Mutating an antibody Fv against YcfA-like protein

The target is YcfA-like protein: MSNIPAVTGKKMISALKKAGFIVARVKGSHHFLIHSDGRRTVIPVHGKETIGKGLFAQILRDCELTVNEFIDLL

The starting Fv, with its heavy chain (HC) and light chain (LC) each numbered sequentially: VH: QVQLVQSGAEVKKPGASVKVSCKASGYNFIGYAIHWVRQAPGQGLEWMGWIVALFNRKNYAQKVQGRVTMTADTSTSTAYMDLRSLRSDDTAVYYCARLDFETHENVWGQGTTVTVSS VL: DIVMTQTPLSLSVTPGQPASISCKSSQSLLGGDGYHYLYWYLQKPGQPPQLLIYEASNRASGVPDRFSGSGSGTDFTLKISRVEAEDVGIYYCMQSLHTRFTFGQGTKVEIK

In silico complex, binder last:
Amino acid sequence: MSNIPAVTGKKMISALKKAGFIVARVKGSHHFLIHSDGRRTVIPVHGKETIGKGLFAQILRDCELTVNEFIDLL
Amino acid sequence: QVQLVQSGAEVKKPGASVKVSCKASGYNFIGYAIHWVRQAPGQGLEWMGWIVALFNRKNYAQKVQGRVTMTADTSTSTAYMDLRSLRSDDTAVYYCARLDFETHENVWGQGTTVTVSS
Amino acid sequence: DIVMTQTPLSLSVTPGQPASISCKSSQSLLGGDGYHYLYWYLQKPGQPPQLLIYEASNRASGVPDRFSGSGSGTDFTLKISRVEAEDVGIYYCMQSLHTRFTFGQGTKVEIK
Repeated sequence: MSNIPAVTGKKMISALKKAGFIVARVKGSHHFLIHSDGRRTVIPVHGKETIGKGLFAQILRDCELTVNEFIDLL
Repeated sequence: QVQLVQSGAEVKKPGASVKVSCKASGYNFIGYAIHWVRQAPGQGLEWMGWIVALFNRKNYAQKVQGRVTMTADTSTSTAYMDLRSLRSDDTAVYYCARLDFETHENVWGQGTTVTVSS
Repeated sequence: DIVMTQTPLSLSVTPGQPASISCKSSQSLLGGDGYHYLYWYLQKPGQPPQLLIYEASNRASGVPDRFSGSGSGTDFTLKISRVEAEDVGIYYCMQSLHTRFTFGQGTKVEIK
């Protein structure tokens, strides 16, 4: 139903930083983000390549964000 | 410089409520968790919950679920912990804390003594 | 919730002697990034807790090198190589792997 935005890993990280996530570690393309309330996720960064729909949904579940809340961070 | 300053000591009777404040400064309050931890006399630390003002997110320890409400006022950068239906075993020092996993600097408030007695 | 179990609960140490505190969690504290989300705190009398060790084995800023943390999975240890009078207080392990943080019961360290 809702349109899932097409975002790169870099843009997704920038949005999540506004919600208080920080990049704790980088291993290759994998950026591990943590929040002071214990939430965690992993975001691959591949230049201009956008995050696939399945991974996008998983990242939002990890971050406990709705699509609309995430869009507000963009 | 991150600082957390708490409201003063409270003396309450059983059945009353207490609301402890925690004023934050020196960082972006809205996106980071404020944790509440209490310690009864002679006892260990007990985590009570956290609040994140952004999107009004909170989580409470099971032992106090139903009696505690945590709120935040972003205009004053102040977190609140409201504990209802007080019992004598709620007598404790109540701390707020900001736990930083990037810098590994933890900032704790000075503590608020709440005494519940007849 | 992850249960954190400390042993011993009380420890009386001759100054200059080593001390060791165990912390066991009810489930692994290993994160997906390969780090253990286990922390050690010292609470000196009349003070809020202060961080000693983060991520199982890293000393926080200003913590003397006589303190060391080790362990993995569910079993963690804090060691003090030579206990000094200023080390008196209650030591806690804490986990932040899950959104409901939990502390161990605490270990009171006293000087004989």

All structures and binding effects here are computed predictions, not experimental measurements.

What happens when the first round mutates HC leucine 54 to valine and HC arginine 57 to tyrosine?

The variant is a far poorer predicted binder, so the starting design remains the parent. There, HC Leu54 rests on target Ala19, while HC Arg57 forms a salt bridge with target Glu64 and hydrogen-bonds to its backbone, despite lying near the like-charged target Arg39. Valine has less reach and tyrosine has no charge, but the variant cannot be placed reliably on the target, leaving the cause uncertain.

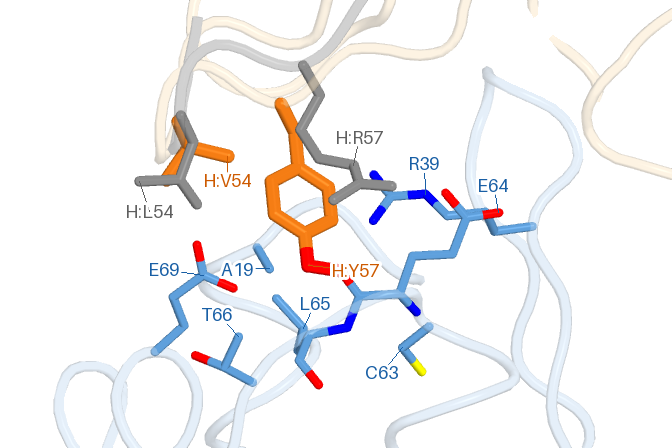
HC leucine 54 to valine and arginine 57 to tyrosine, with old side chains gray, new ones orange and target residues, including Ala19, Arg39 and Glu64, blue. In every panel, a dashed line is a polar contact in that particular model; only those that persist from model to model count as bonds in the text.

What does HC tyrosine 32 to phenylalanine do?

It is predicted to stabilize the complex and is carried forward. The tyrosine only grazes target Ile22 and Ser36, whereas phenylalanine settles against Ser36. Removing the hydroxyl may let the ring sit closer to this loop.

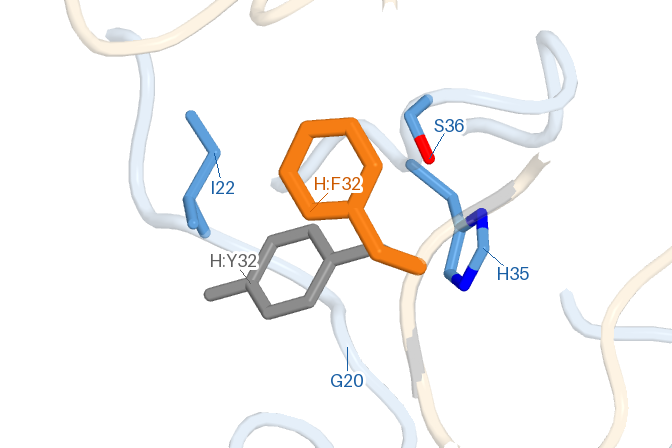
HC tyrosine 32 to phenylalanine, near target Ile22, His35 and Ser36.

How do HC phenylalanine 55 to tyrosine, HC arginine 57 to tyrosine and LC aspartate 33 to glutamine fare together?

This design is much less likely to bind, by the model, and is dropped. In the parent, HC Phe55 covers target Leu65, Glu69 and Leu73, HC Arg57 pairs with target Asp37 and Glu64, and LC Asp33 pairs with target Arg25. Losing both charges or putting a hydroxyl beside leucines could be costly, but there is no dependable model of the new contacts. HC Tyr57 is shared with the first round, making it suspect without isolating it.

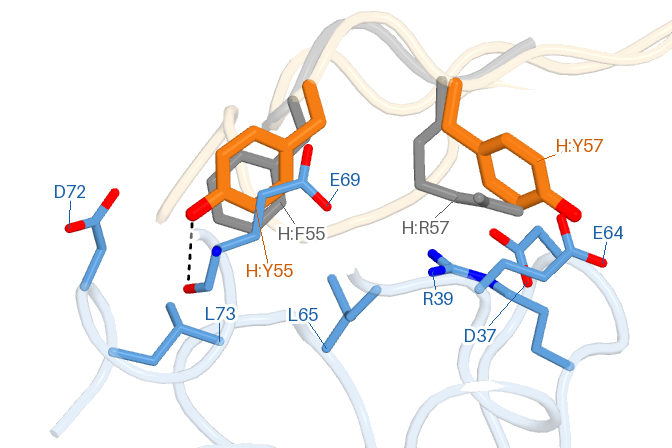
HC phenylalanine 55 and arginine 57, each to tyrosine, near target Glu64, Leu65, Glu69 and Leu73.

What about HC isoleucine 34 to valine with LC histidine 98 to threonine?

The pair gives a better predicted binder, which becomes the parent. HC position 34 makes no lasting target contact with either residue, and LC position 98 goes from none to brushing target Asp37 and Gly38. These contacts do not explain the gain.

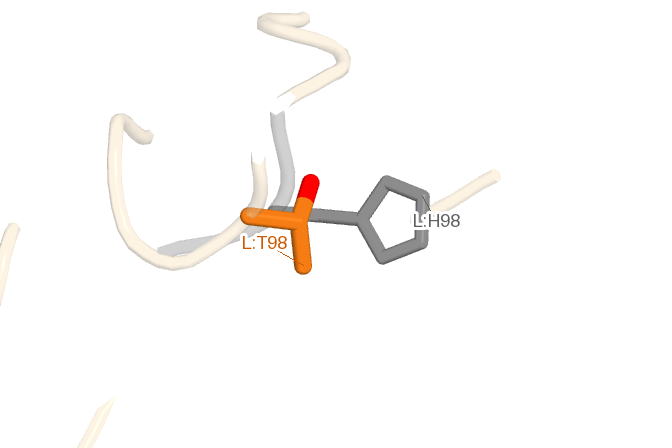
LC histidine 98 to threonine, with no target residue close enough to draw.

What follows from HC glycine 31 to isoleucine, arginine 57 to lysine and leucine 99 to phenylalanine?

By the model, the variant is more likely to bind, and all three mutations are kept. HC Ile31 retains the backbone hydrogen bond to target His35 and adds nonpolar packing against target Ala19 and Gly20. HC Lys57 still bonds to the backbone of target Glu64, but trades closeness to target Arg39 for a salt bridge with target Glu69. HC position 99 only skims target Ser36 either way. Added packing and reduced repulsion are both plausible contributors.

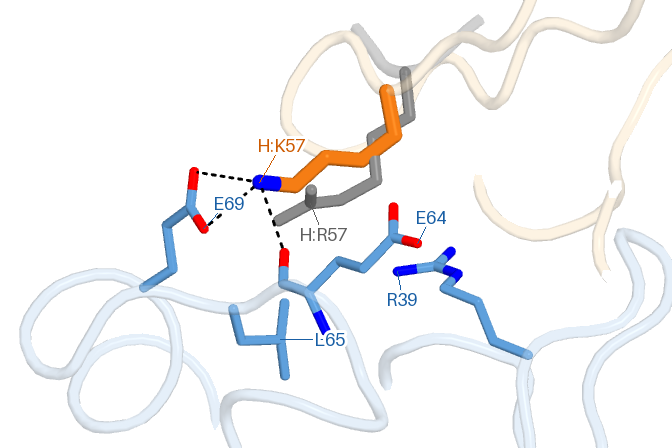
HC arginine 57 to lysine, near target Arg39, Glu64 and Glu69.

Does anything change with HC tryptophan 50 to histidine and LC glycine 34 to tryptophan?

Predicted binding is about the same, and the parent stays. HC His50 still lies against target Asp37 but loses tryptophan's hydrogen bond to its backbone, while LC Trp34 leans on target Lys27, which glycine hardly reaches. Nearby, HC Lys57 gains packing with target Arg39 and HC Phe32 loses it with target Ser36. The gains and losses may cancel.

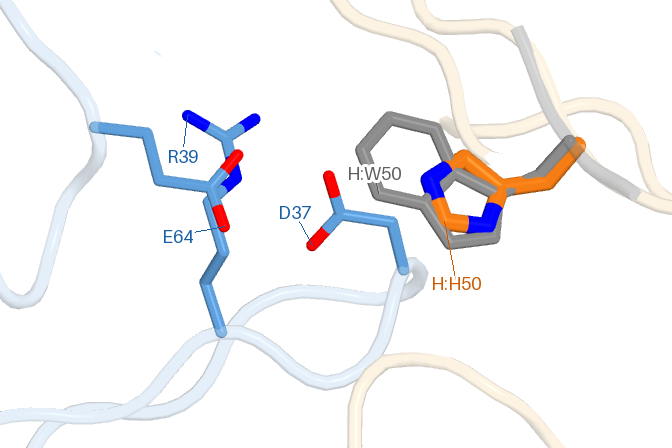
HC tryptophan 50 to histidine, near target Asp37, Arg39 and Glu64.

What is the effect of LC aspartate 33 to serine alone?

The design is about as likely to bind, by the model, and is not adopted. Serine stays against target Arg25 and Phe32 but gives up the salt bridge to Arg25 and the backbone hydrogen bond to target Lys27. LC Ser96 also loses its bond to target Arg40. New packing by LC Tyr35 and Tyr37 against target Ile34 may compensate.

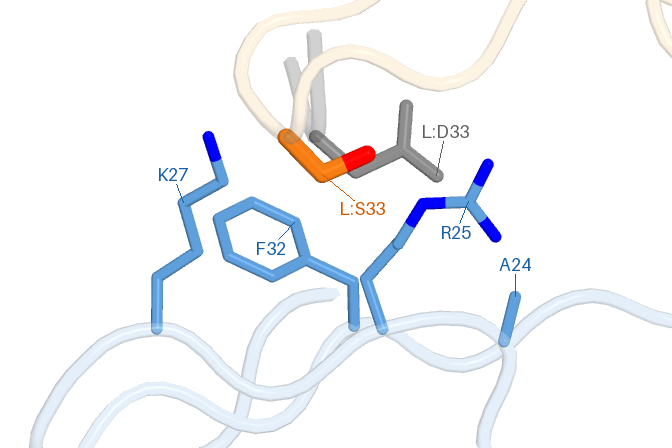
LC aspartate 33 to serine, near target Arg25, Lys27 and Phe32.

How does the complex respond to HC phenylalanine 55 to tryptophan and LC serine 96 to tyrosine?

The mutations are predicted to destabilize it and are discarded. HC Trp55 meets target Leu65, Glu69 and Leu73, just as phenylalanine does. LC Tyr96 keeps the backbone bond to target Arg40, adds packing with target Ile34 and Gly38, and bonds to the backbone of target His35. The contacts do not account for the loss, though either larger side chain might strain the fit.

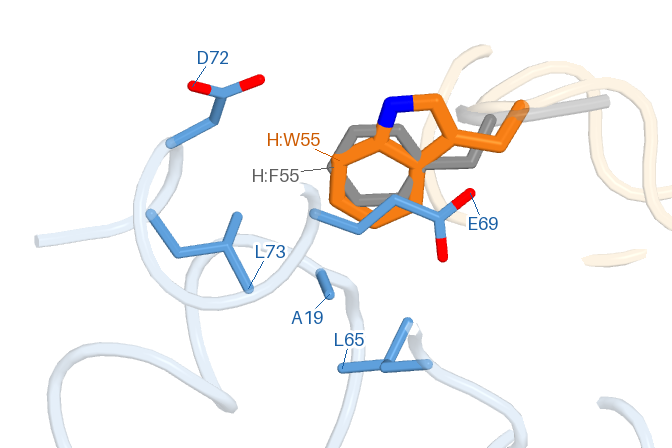
HC phenylalanine 55 to tryptophan, near target Leu65, Glu69 and Leu73.

What if LC aspartate 33 to serine comes with LC tyrosine 37 to glutamate?

Predicted stability hardly moves, so the parent is unchanged. LC Glu37 forms a salt bridge with target Arg40, which the tyrosine only brushes. LC Ser33 makes a backbone hydrogen bond to target Arg25, but that arginine loses its salt bridges with both LC Asp33 and LC Glu55. Charge pairing seems to shift between arginines without net benefit.

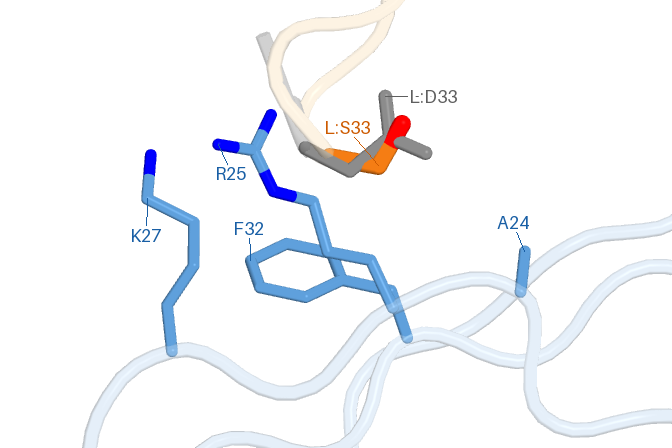
LC aspartate 33 to serine, beside target Ala24, Arg25, Lys27 and Phe32.

Where do HC phenylalanine 55 to proline and HC phenylalanine 99 to leucine lead?

They yield a poorer predicted binder and are not kept. HC Pro55 touches target Leu65 and Glu69 but no longer reaches target Leu73, and neighboring HC Leu54 loses target Ala19. HC position 99 remains marginal at target Ser36. Proline's small ring and restricted backbone may disturb the loop, although this round does not separate the two mutations.

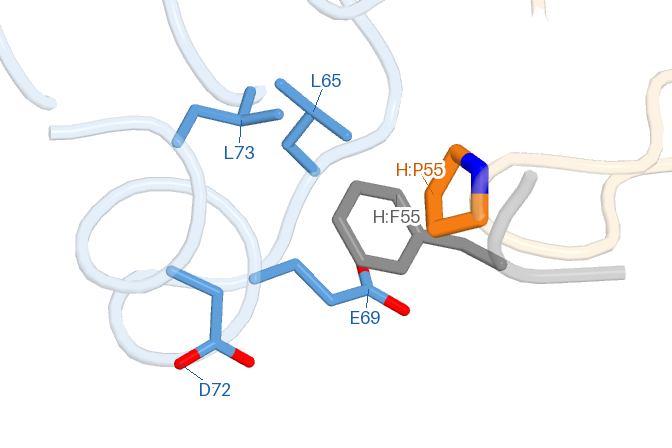
HC phenylalanine 55 to proline, near target Leu65, Glu69 and Leu73.

What comes of HC phenylalanine 32 to alanine plus LC aspartate 33 to glycine?

The result is a comparable predicted binder, and the parent stands. HC Ala32 has only faint contact with target Ser36. LC Gly33 replaces aspartate's packing, salt bridge and bond to target Lys27 with a backbone bond to target Arg25. LC Tyr35 and Tyr37 again close in on target Ile34, perhaps making up for the missing side chains.

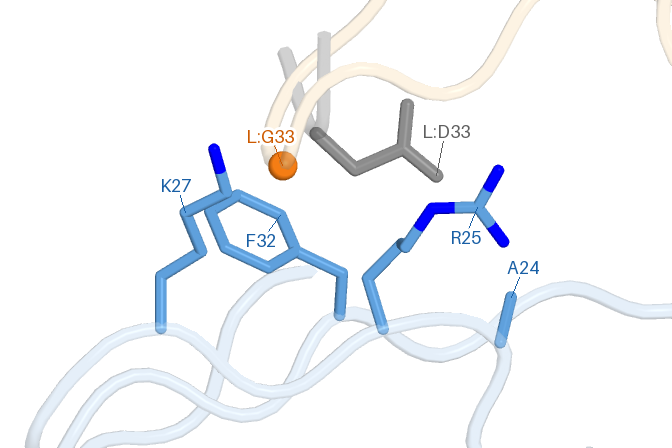
LC aspartate 33 to glycine, near target Arg25, Lys27 and Phe32.

What happens with HC isoleucine 31 to glycine, phenylalanine 32 to tyrosine and valine 34 to isoleucine?

Restoring these starting residues makes the design less likely to bind, by the model, so the parent is retained. HC Gly31 keeps the backbone bond to target His35 but loses the packing with target Ala19 and Gly20. HC Tyr32 loosens from target Ser36, and HC position 34 still has no steady contact. This supports the parent's three residues as a group.

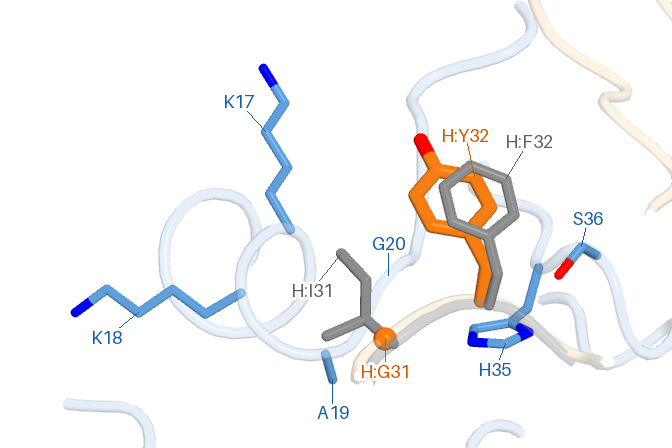
HC isoleucine 31 to glycine and phenylalanine 32 to tyrosine, near target Ala19, Gly20, His35 and Ser36.

How does HC valine 52 to threonine compare with the parent?

It leaves predicted binding essentially level and is not carried forward. Valine sits against target His35 and Asp37. The similarly shaped threonine keeps the first contact and turns the second into a hydrogen bond, which may only repay the cost of taking its hydroxyl out of water.

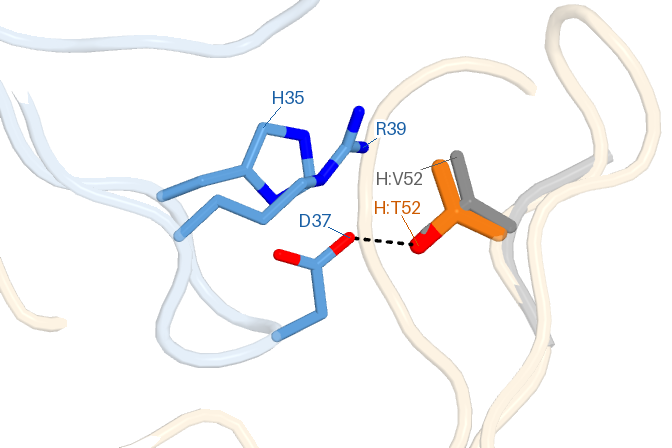
HC valine 52 to threonine, near target His35, Asp37 and Arg39.

What do HC phenylalanine 55 to methionine, HC phenylalanine 101 to leucine and LC phenylalanine 101 to tyrosine do?

They are predicted to destabilize the complex greatly, and none is kept. HC Met55 loses target Leu65, while HC Leu101 still meets target Ile34 and Ser36. LC Tyr101 stays on target Asp37 but exchanges packing with target Gly38 for a hydrogen bond to the backbone of target Ser36, where HC Phe32 no longer packs. Losing two aromatic rings or burying a hydroxyl could be responsible, but no single mutation can be blamed.

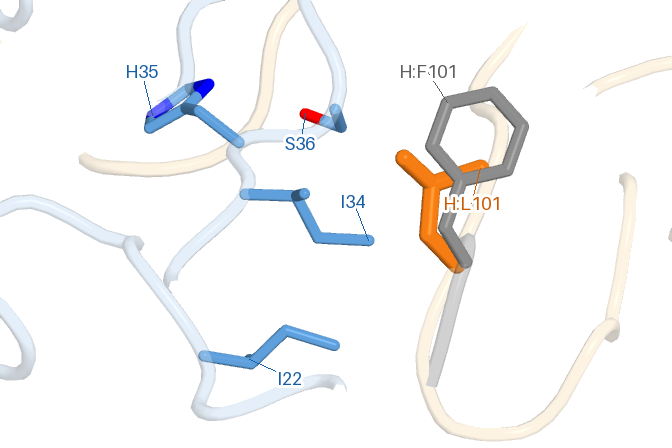
HC phenylalanine 101 to leucine, near target Ile22, Ile34 and Ser36.

What results from LC leucine 29 to valine, glycine 32 to proline and serine 96 to alanine?

The variant is about as good a predicted binder as the parent and does not replace it. LC Pro32 rests against target Phe32 and Arg40, where glycine only grazes the former, and LC position 29 still has no lasting target contact. LC Ala96 preserves the hydrogen bond to target Arg40, which uses the binder's backbone and needs no hydroxyl.

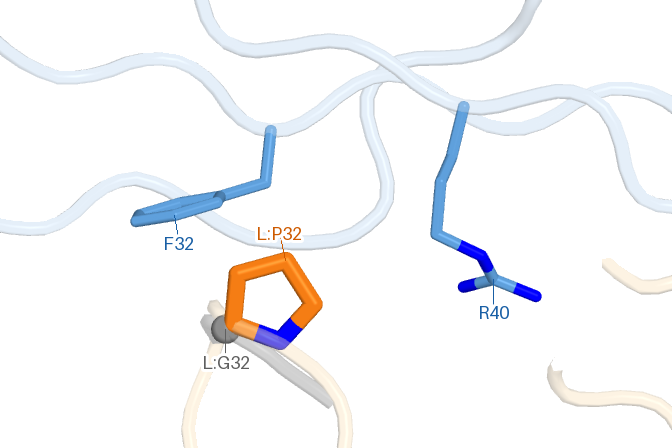
LC glycine 32 to proline, near target Phe32 and Arg40.

Which design is best overall?

The fifth round's design is, and it is a far better predicted binder than the start. It carries HC Ile31, Phe32, Val34, Lys57 and Phe99, plus LC Thr98.

Its sequence: VH: QVQLVQSGAEVKKPGASVKVSCKASGYNFIIFAVHWVRQAPGQGLEWMGWIVALFNKKNYAQKVQGRVTMTADTSTSTAYMDLRSLRSDDTAVYYCARFDFETHENVWGQGTTVTVSS VL: DIVMTQTPLSLSVTPGQPASISCKSSQSLLGGDGYHYLYWYLQKPGQPPQLLIYEASNRASGVPDRFSGSGSGTDFTLKISRVEAEDVGIYYCMQSLTTRFTFGQGTKVEIK

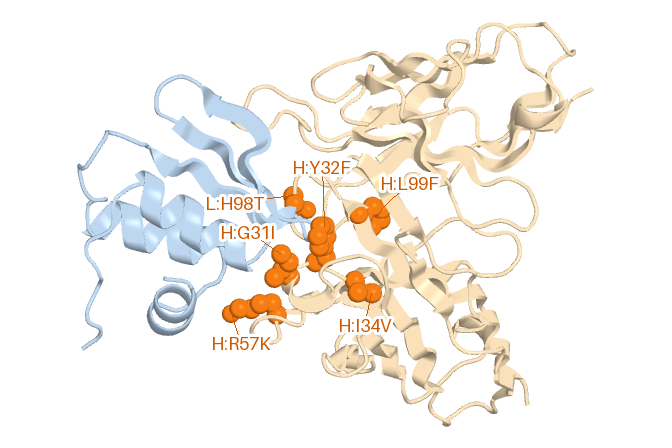
The final complex, with the target pale blue, the binder pale orange and side chains that differ from the start as orange spheres.

What does this target want from a binder?

The predictions favor surrounding target His35 through Gly38 with backbone hydrogen bonds and aromatic packing, the rings coming from HC Phe32, Trp50 and Phe101 and LC Phe101. They also favor a nonpolar side chain at HC 31 against target Ala19 and Gly20, phenylalanine at HC 55 spanning target Leu65 and Leu73, and a positive residue at HC 57 near target Glu64 and Glu69. Most of these preferences are inferred from combined mutations.

LC 33 tolerates small uncharged residues despite facing target Arg25, and HC 52 accepts valine or threonine. The predictions argue against tyrosine at HC 57 and against replacing HC Phe55, since every combination containing either change fares worse. Extra contacts alone, as with LC Tyr96, do not ensure better predicted binding.